Target, an L-2-amino-thiazoline-4-carboxylic acid hydrolase from Bacillota (possibly a single domain of the enzyme): MKYNLSAKSYQLIFLVLLKKYYKNNLPTRNFNEIKKKIKKYYREMVERTPGIGGNSLESNLVAGCFFFAMAKADEEMTPELMNDIIDQSIQSNLMQKAHEGQKKKGTLFSDKVQDQKVLESQKSKTSKYEMDWVFDYQKGKQEFYCTYTKCGLCILAKKEHMETYLPCLCRMDYQTYEMVGAKLIRNHTLAKGDSCCDFHVVRKK

Starting binder, a nanobody (VHH): DVQLVESGGGLVQPGGSLRLSCAASESDLGDIIMAWYRQGPGEQRELVAVIFPDDTTLYADSVKGRFTISRDNAKNMVYLLMSNLRPEDTAVYYCNRLFDGPWGQGTQVTVSS

This is the structural model for those sequences.
């Protein structure tokens, strides 16, 4: 993938949030040194990760590269620490304000967005990209179902030897949907060795 | 709802300059990551410039050194100063929150020799 403006923007957002976290919770760690490593590892990982043709899920690969670069850069990183970083980052004013419009409008549940997802799910069945998702999508009224049988983050985690941290990204899905006014109901994940990820997403009142 | 209205587009010769404006109807753009996008004829919309709450700016490589994003939080305004314009900068320009839709009408910029 290209280290373009979108990738640089994700990097800066996450580094701003991460700096605040380290200052408040890990003040004895050398964040300036960790930040330098993150920037190097993230760029290298983005550039070596195959793209998926610029589809809407490519941002998940870009974000995944950051979290795995973070884990490589801080040798004292643990899944528990990554989960806490994610939890506090999502509650930040920066992230909440960034998604406020989608939350108020219920954008994920609009016919326009859901119809596009149906088309993307059909296209996913014939995708030639190694890193692409494969999924089935069912529209609903203020809800939807999305069943993934291939996940680009699972492939990225294997390529980067970051399977230990992959559950942190799967766990983040719950909070990502909460941030946009939805609830994720899920019983299976590819990361646990199940045959699919079975998303049921319901709009919150 | 934040309503965003773009203005300042027009016809300009290569090497010329324009300043685009983006007006918000709601207060407090100061906490929001704002961006300029553009969409050329038959092309996908692309991210051009980003401004963070602390006024840190990022640019696409195609416009770096030629375009400047800025804002005035007191007026709820975001600007794009475009200089040394090229024919390939011809597009409809949109402002938005970095992660938000929907899109406004945009403002047309045409660079023609």
């Amino acid at each position: 993938m290209k280290y373009n403006l979108s990738a640089k923007s994700y990097q800066l957002i996450f580094l701003v949030l991460l700096k605040k976290y380290y200052k408040n919770n890990l003040p004895t760690r050398n964040f300036n040194e960790i930040k330098k490593k993150i920037k190097k590892y993230y760029r290298e990982m983005v550039e070596r990760t195959p793209g998926i043709g610029g589809n809407s899920l490519e941002s998940n690969l870009v974000a995944g590269c950051f979290f795995f670069a973070m884990a490589k850069a801080d040798e004292e990183m643990t899944p528990e620490l990554m989960n806490d970083i994610i939890d506090q980052s999502i509650q930040s004013n920066l992230m909440q304000k960034a998604h406020e419009g989608q939350k108020k409008k219920g954008t994920l549940f609009s016919d326009k967005v859901q119809d596009q997802k149906v088309l993307e799910s059909q296209k996913s069945k014939t995708s030639k990209y190694e890193m692409d998702w494969v999924f089935d999508y069912q529209k609903g009224k203020q809800e939807f179902y999305c069943t993934y049988t291939k996940c680009g983050l699972c492939i990225l985690a294997k390529k980067e030897h970051m399977e230990t941290y992959l559950p942190c990204l799967c766990r983040m899905d719950y909070q990502t949907y909460e941030m946009v006014g939805a609830k994720l109901i899920r019983n299976h994940t590819l990361a646990k060795g199940d045959s699919c990820c079975d998303f049921h997403v319901v709009r919150k009142k | 709802d934040v309503q965003l209205v773009e203005s300042g587009g027009g016809l300009v010769q290569p090497g010329g300059s324009l300043r685009l404006s983006c007006a918000a109807s709601e207060s407090d753009l100061g906490d929001i990551i704002m961006a300029w996008y553009r969409q050329g004829p038959g092309e996908q919309r692309e991210l051009v410039a980003v401004i963070f709450p602390d006024d840190t700016t990022l640019y696409a490589d195609s416009v770096k050194g030629r375009f400047t994003i800025s804002r005035d939080n007191a007026k709820n305004m975001v600007y794009l100063l475009m200089s040394n314009l090229r024919p390939e900068d011809t597009a409809v320009y949109y402002c938005n929150r970095l992660f938000d839709g929907p899109w406004g009408q945009g403002t047309q910029v045409t660079v023609s020799s």

The site was largely helical, comprising the target's Leu5 to Ile13 and a second region from Leu94 onward. In the starting binder, CDR2 and framework Leu47 covered the target's Leu5, Leu12 and Ile13, while binder Ile33 and Pro53 met its Leu94. From CDR3, Phe99 rested against the target's Tyr10 and Ile13 and made a backbone hydrogen bond to its Gln102. Binder Asp61 and Arg97 formed salt bridges with the target's Lys8 and Glu100, respectively.

All structures and effects on binding described here were computed predictions, not measurements. Residues are numbered sequentially along each chain, without an antibody numbering scheme. Each mutant was built from and compared with the best design up to that point, termed the parent sequence.

## Mutant 1: position 99

The phenylalanine 99 to tyrosine variant showed reduced predicted binding to the target. Unlike Phe99, the tyrosine only grazed the target's Tyr10, Ile13 and Ala98, and it lacked the backbone hydrogen bond to Gln102. Binder Pro102 also lost contact with the target's Lys105. The added hydroxyl was probably hard to accommodate on this largely nonpolar surface, and the edit was dropped.

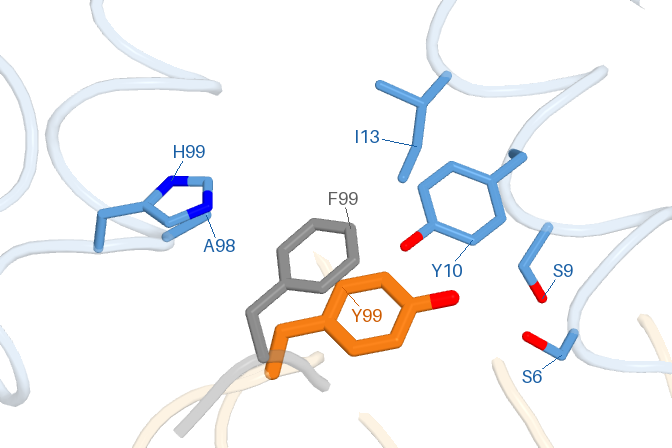
Phenylalanine 99 to tyrosine near the target's Tyr10, Ile13 and Ala98, with the old side chain in gray, the new one in orange and target residues in blue. Here and below, any dashes link polar atoms that lie close in one sampled model; a bond that most other predictions lack is treated as absent in the text.

## Mutant 2: positions 97, 99 and 101

Due to the edits arginine 97 to tyrosine, phenylalanine 99 to histidine and glycine 101 to glutamate, the modelled interaction was undermined. Tyr97 could not keep the salt bridge to the target's Glu100. The smaller, more polar histidine held the target's Tyr10 but gave up Ile13 and the bond to Gln102, while binder Glu101 made only glancing contacts. Either the lost charge pair or the lost nonpolar contact could have been responsible. No edit was retained.

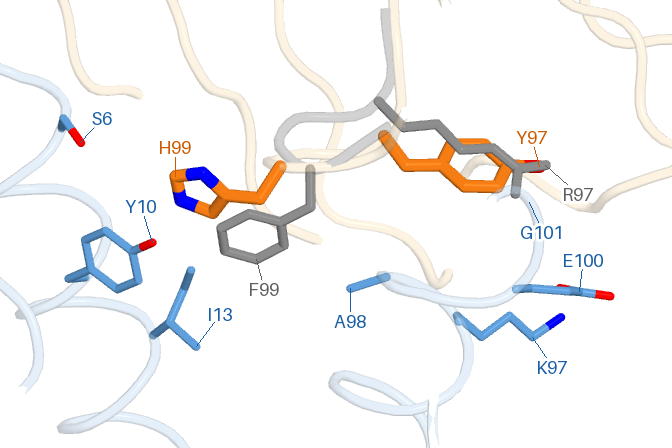
Phenylalanine 99 to histidine and arginine 97 to tyrosine, with the target's Tyr10, Ile13, Ala98 and Glu100.

## Mutant 3: position 50

In this binder, changing valine 50 to glutamate did not appreciably alter predicted binding. The CDR2 residue traded a nonpolar contact with the target's Leu5 for a hydrogen bond to Ser9. Binder Asp31 and Ile32 reached the target's Lys97, but Thr56 left its Leu12, Leu58 left its Lys8, and the Arg97 salt bridge disappeared. Gains and losses apparently cancelled, and valine was kept.

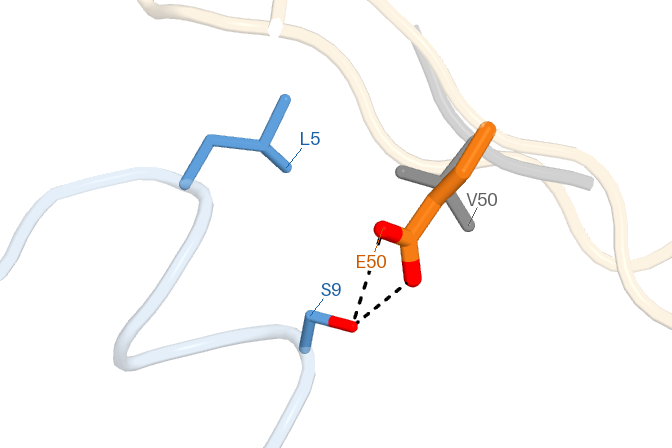
Valine 50 to glutamate beside the target's Leu5 and Ser9.

## Mutant 4: positions 33, 53 and 59

The predicted effect of isoleucine 33 to phenylalanine, proline 53 to leucine and tyrosine 59 to valine was that binding became weaker. Phe33 in CDR1 and Leu53 in CDR2 kept the original contacts and extended to the target's Ala98, with Leu53 also reaching Lys97. Position 59 remained peripheral. However, binder Leu58 lost the target's Ser9, and both the Arg97 salt bridge and the Phe99 backbone bond broke. The extra bulk may have shifted the binder, and the parent sequence was unchanged.

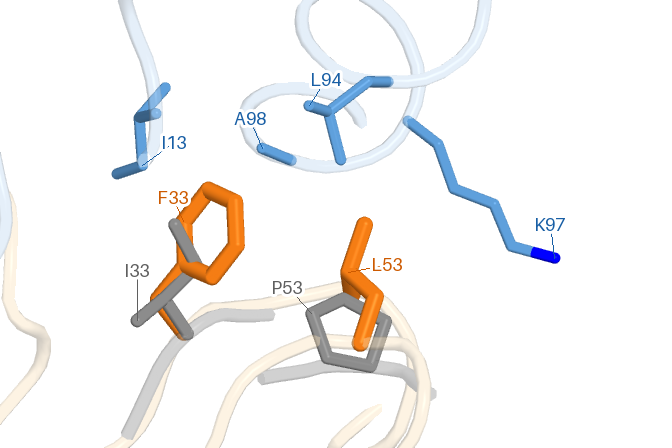
Isoleucine 33 to phenylalanine and proline 53 to leucine near the target's Ile13, Leu94, Lys97 and Ala98, with the old binder laid onto the new pose.

## Mutant 5: positions 59 and 101

The variant combining tyrosine 59 to arginine with glycine 101 to leucine showed improved predicted binding. Arg59, like the tyrosine, scarcely reached the target's Leu5, and Leu101 brushed its Thr107 where glycine had brushed Lys105. Nearby, binder Asp100 gained a hydrogen bond to the target's Gln102, while Phe99 gained Ser6 but lost Ile13 and its backbone bond. Binder Thr56 also left the target's Leu12. These mixed changes did not clearly explain the gain or assign it to either edit. Both were carried forward.

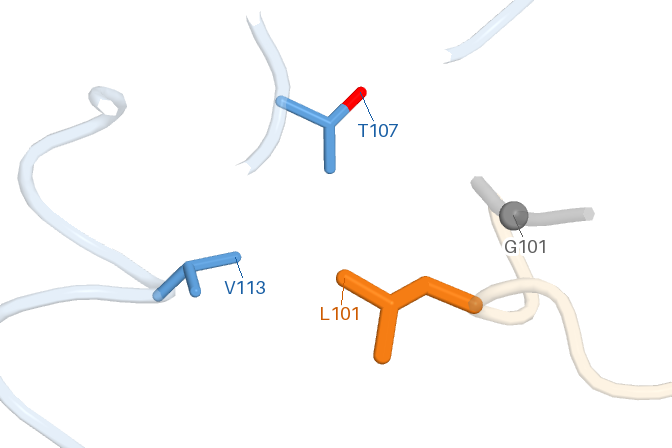
Glycine 101 to leucine near the target's Thr107 and Val113.

## Mutant 6: positions 50, 52 and 58

Due to valine 50 to tryptophan, phenylalanine 52 to methionine and leucine 58 to tryptophan, the computed interaction was severely undermined. The original residues had together covered the target's Leu5, Ser9, Leu12 and Ile13. The mutant could not be placed reliably on the target, so its contacts were unknown. Two tryptophans may have overcrowded the face that met this helix. All three edits were discarded.

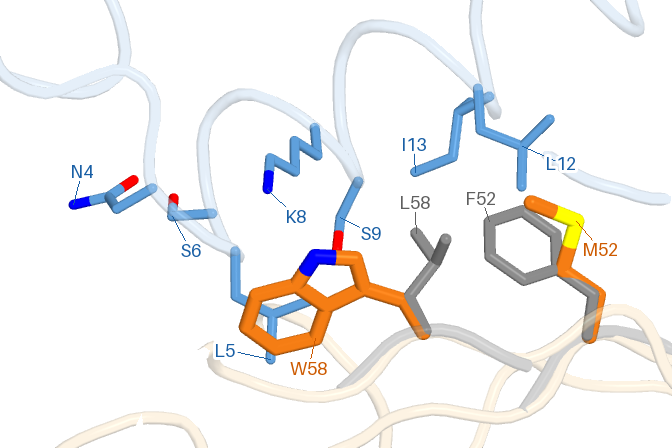
Leucine 58 to tryptophan and phenylalanine 52 to methionine near the target's Leu5, Ser9, Leu12 and Ile13, with the variant laid onto the earlier design's pose.

## Mutant 7: positions 50, 97 and 99

In this binder, valine 50 to threonine, arginine 97 to lysine and phenylalanine 99 to tyrosine together greatly reduced predicted binding. Thr50, similar to valine in shape but polar, gave up the target's Leu5 and only skimmed Ser9. Position 97 touched the target lightly both before and after. Tyr99 kept the target's Tyr10 and restored the backbone bond to Gln102, but lost Ser6. Tyrosine had already been unfavorable alone, although the contacts did not fully explain so large a decline. The parent sequence stood.

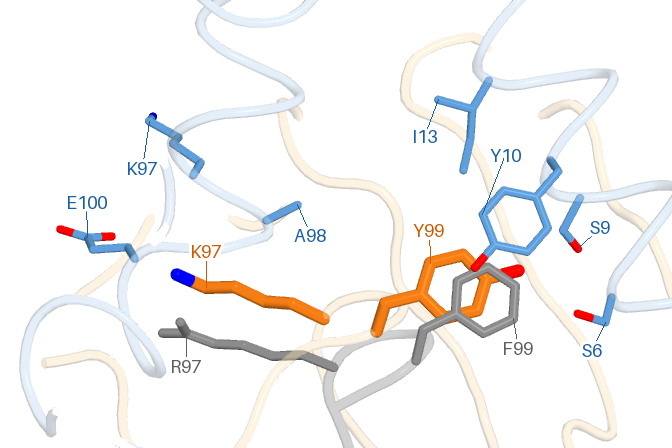
Phenylalanine 99 to tyrosine and arginine 97 to lysine, with the target's Ser6, Tyr10, Lys97 and Glu100.

## Mutant 8: position 58

The expected effect of leucine 58 to glutamine was weaker binding. Leu58 had lain across the target's Leu5, Ser9 and Leu12. Glutamine kept Leu5 and hydrogen-bonded to Ser9 but no longer covered Leu12, and binder Phe99 lost the target's Ser6. In this setting, the new bond apparently did not repay the lost packing, so leucine stayed.

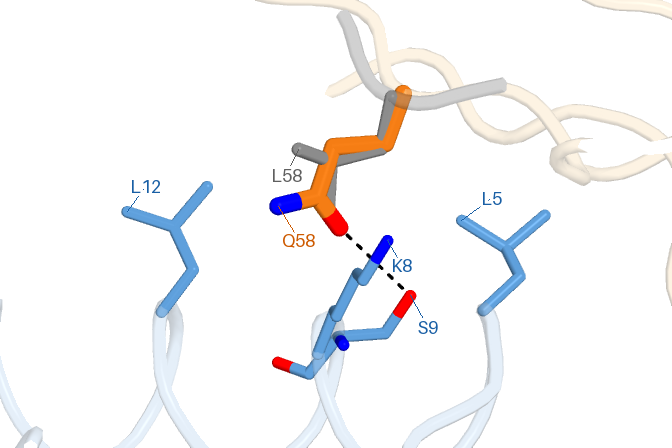
Leucine 58 to glutamine with the target's Leu5, Lys8, Ser9 and Leu12.

## Mutant 9: positions 58 and 100

The variant with leucine 58 to methionine and aspartate 100 to asparagine showed reduced binding in the model. Met58 preserved leucine's contacts and added the target's Lys8. Binder Asn100 kept the hydrogen bond to the target's Gln102 and also leaned against it, while framework Gln44 reached the target's Gly54. These added contacts did not account for the decline, which might have reflected methionine's flexibility or the removal of a charge. Neither edit was adopted.

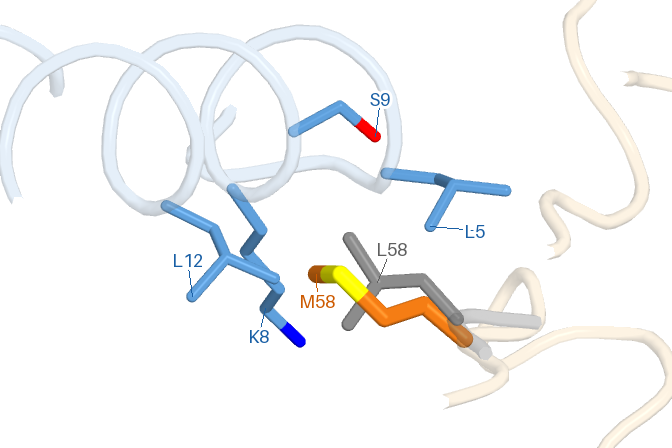
Leucine 58 to methionine with the target's Leu5, Lys8, Ser9 and Leu12.

## Mutant 10: position 52

Due to the edit phenylalanine 52 to tyrosine, the predicted interaction was weakened. The ring still lay against the target's Leu12 and Ile13, and the tyrosine added a hydrogen bond to the backbone of Ser9. No lost contact explained the result, although a hydroxyl must shed water to enter an interface, and a new bond need not cover that cost. The parent sequence kept phenylalanine.

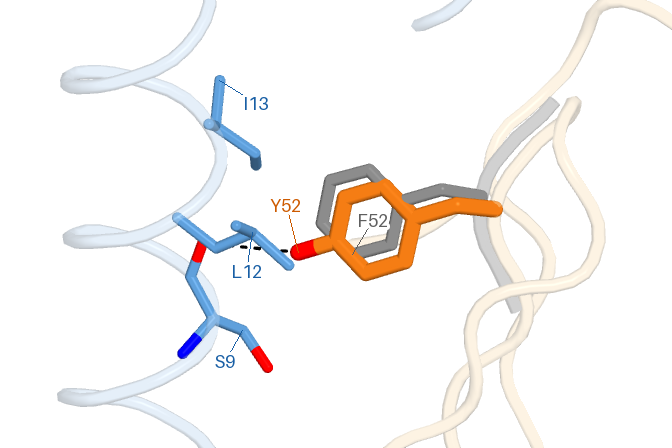
Phenylalanine 52 to tyrosine beside the target's Ser9, Leu12 and Ile13.

## Mutant 11: position 102

In this binder, changing proline 102 to leucine boosted predicted binding. The proline, at the end of CDR3, had no consistent partner in the parent sequence, whereas leucine settled against the target's Thr107 and Lys112. Binder Leu101 now engaged the target's Val113, and Phe99 returned to its Ile13 while leaving Ser6. The hydrogen bond from binder Asp100 to the target's Gln102 was lost. A longer nonpolar side chain and a freer backbone probably let the loop cover this additional patch. The edit was carried forward.

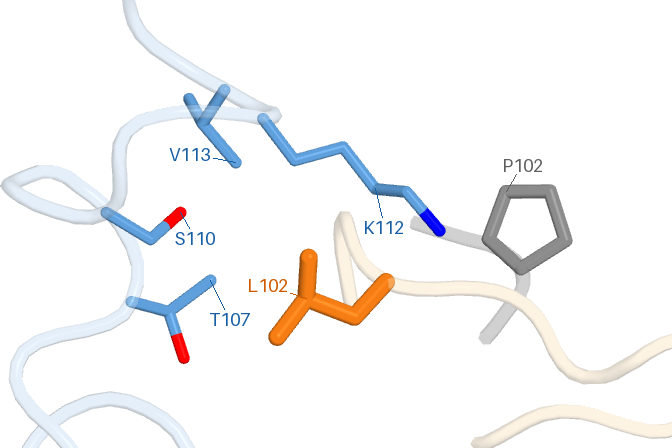
Proline 102 to leucine near the target's Thr107, Lys112 and Val113, with the old binder laid onto the new pose.

## Mutant 12: positions 58, 99 and 101

The modelled effect of leucine 58 to proline, phenylalanine 99 to arginine and leucine 101 to isoleucine was that binding became much weaker. In the parent sequence, Phe99 now sat among the target's Tyr10, Ile13, Ala98 and His99. Arginine gave up that packing, although it hydrogen-bonded to His99 and kept the backbone bond to Gln102. Binder Pro58 lost the target's Ser9 and may have strained its own strand, while Ile101 kept the target's Val113 and added Thr107. Replacing a well-seated ring with a charged chain was a plausible cause, but it was not isolated. None of the edits was kept.

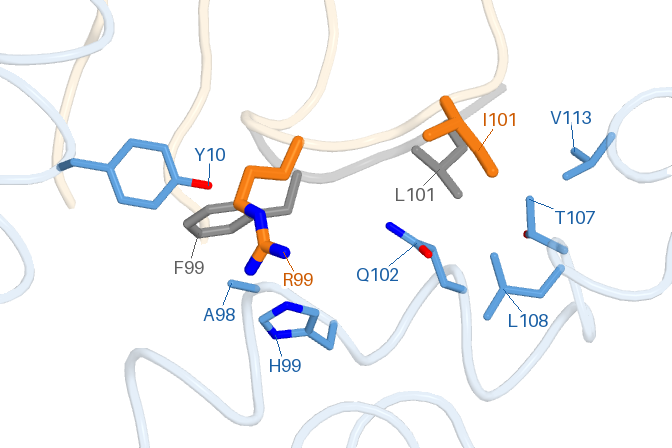
Phenylalanine 99 to arginine and leucine 101 to isoleucine, with the target's Tyr10, His99, Gln102, Thr107 and Val113.

## Mutant 13: positions 52, 58 and 99

The variant carrying phenylalanine 52 to tyrosine, leucine 58 to glutamine and phenylalanine 99 to tryptophan showed improved predicted binding. Trp99 retained all of phenylalanine's contacts and extended to the target's Met95. Tyr52 stayed on the target's Leu12 and Ile13. Gln58 left the target's Ser9 but held both Leu5 and Leu12 and hydrogen-bonded to the backbone of Lys8.

Both CDR2 edits had been unfavorable singly, which suggested that the larger ring at position 99 drove the gain. However, those comparisons preceded binder Leu102, and both residues now made different contacts, so the credit remained uncertain. All three edits entered the parent sequence.

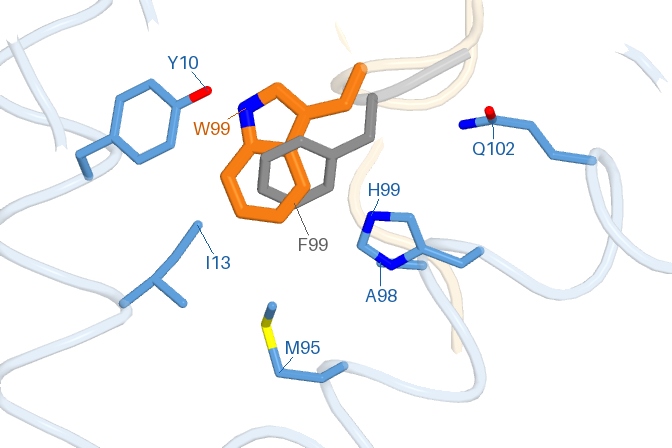
Phenylalanine 99 to tryptophan among the target's Tyr10, Ile13, Met95, Ala98, His99 and Gln102.

## Mutant 14: position 99

Due to the edit tryptophan 99 to methionine, the computed interaction was undermined. Methionine retained the target's Tyr10 and the backbone bond to Gln102 but lost Ile13, Met95, Ala98 and His99. Hydrophobicity alone therefore seemed insufficient, and a broad, rigid ring was probably needed to span the two helices. Tryptophan was retained.

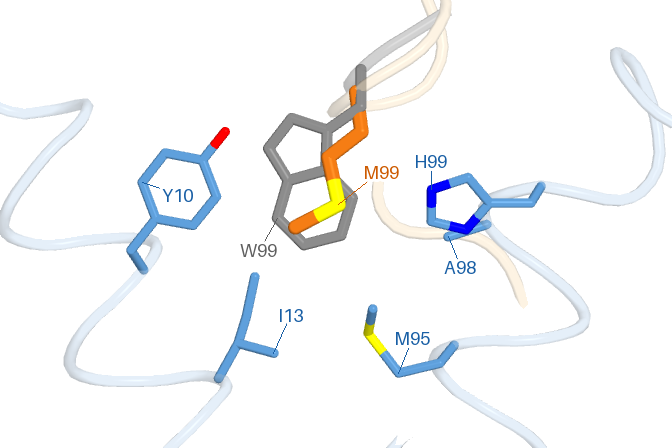
Tryptophan 99 to methionine with the target's Tyr10, Ile13, Met95, Ala98 and His99.

## Mutant 15: position 52

In this binder, changing tyrosine 52 to leucine reduced predicted binding. Leucine still met the target's Leu12 but fell short of Ile13, and binder Gln58 switched its hydrogen bond from the target's Lys8 backbone to Ser9. An aromatic ring apparently had the reach to cover both nonpolar residues, so tyrosine was kept.

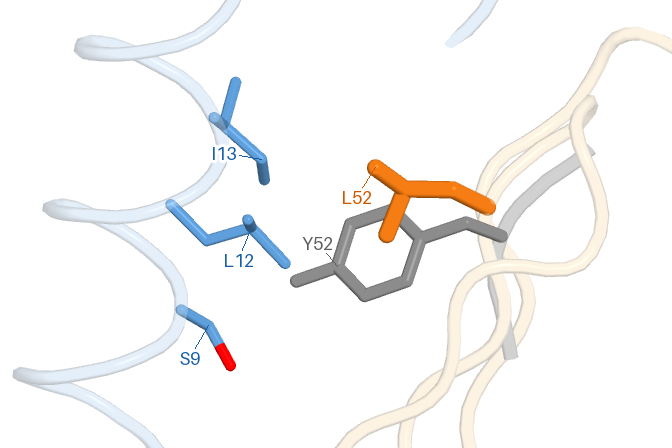
Tyrosine 52 to leucine beside the target's Ser9, Leu12 and Ile13.

## Final design and preferences of the site

Mutant 13 was the best design overall, with the sequence: DVQLVESGGGLVQPGGSLRLSCAASESDLGDIIMAWYRQGPGEQRELVAVIYPDDTTQRADSVKGRFTISRDNAKNMVYLLMSNLRPEDTAVYYCNRLWDLLWGQGTQVTVSS

It differed from the starting binder by Tyr52, Gln58, Arg59, Trp99, Leu101 and Leu102. Its predicted binding was far better, and its interface was modelled with confidence.

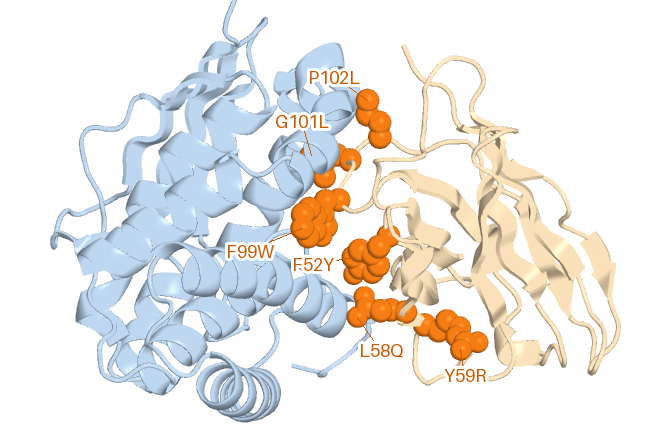
The final complex, with the target in pale blue, the binder in pale orange and side chains that differ from the start as orange spheres.

The predictions favored a large aromatic residue at binder position 99, with tryptophan spanning the target's Tyr10, Ile13, Met95, Ala98 and His99 while its backbone bonded to Gln102. They also favored an aromatic ring at binder position 52, over the target's Leu12 and Ile13, and leucine at 102, against its Thr107 and Lys112. Binder Leu101 supplied neighboring nonpolar contact with the target's Val113, although its effect was never isolated. Position 58 was best served by a medium-sized side chain covering the target's Leu5 and Leu12, with glutamine succeeding only in combination. Binder Ile33 and Pro53 remained on the target's Leu94, Leu47 and Val50 on its Leu5, and Asp61 in a salt bridge with its Lys8.

The predictions disfavored tyrosine or methionine at position 99 and leucine at 52. Combinations that placed histidine or arginine at 99, proline at 58, or bulkier residues at 33 and 53 or at 50 and 58 also fared poorly. An added hydrogen bond alone brought no predicted gain at positions 50, 52 or 58, and the target appeared chiefly to reward close coverage of its nonpolar surface.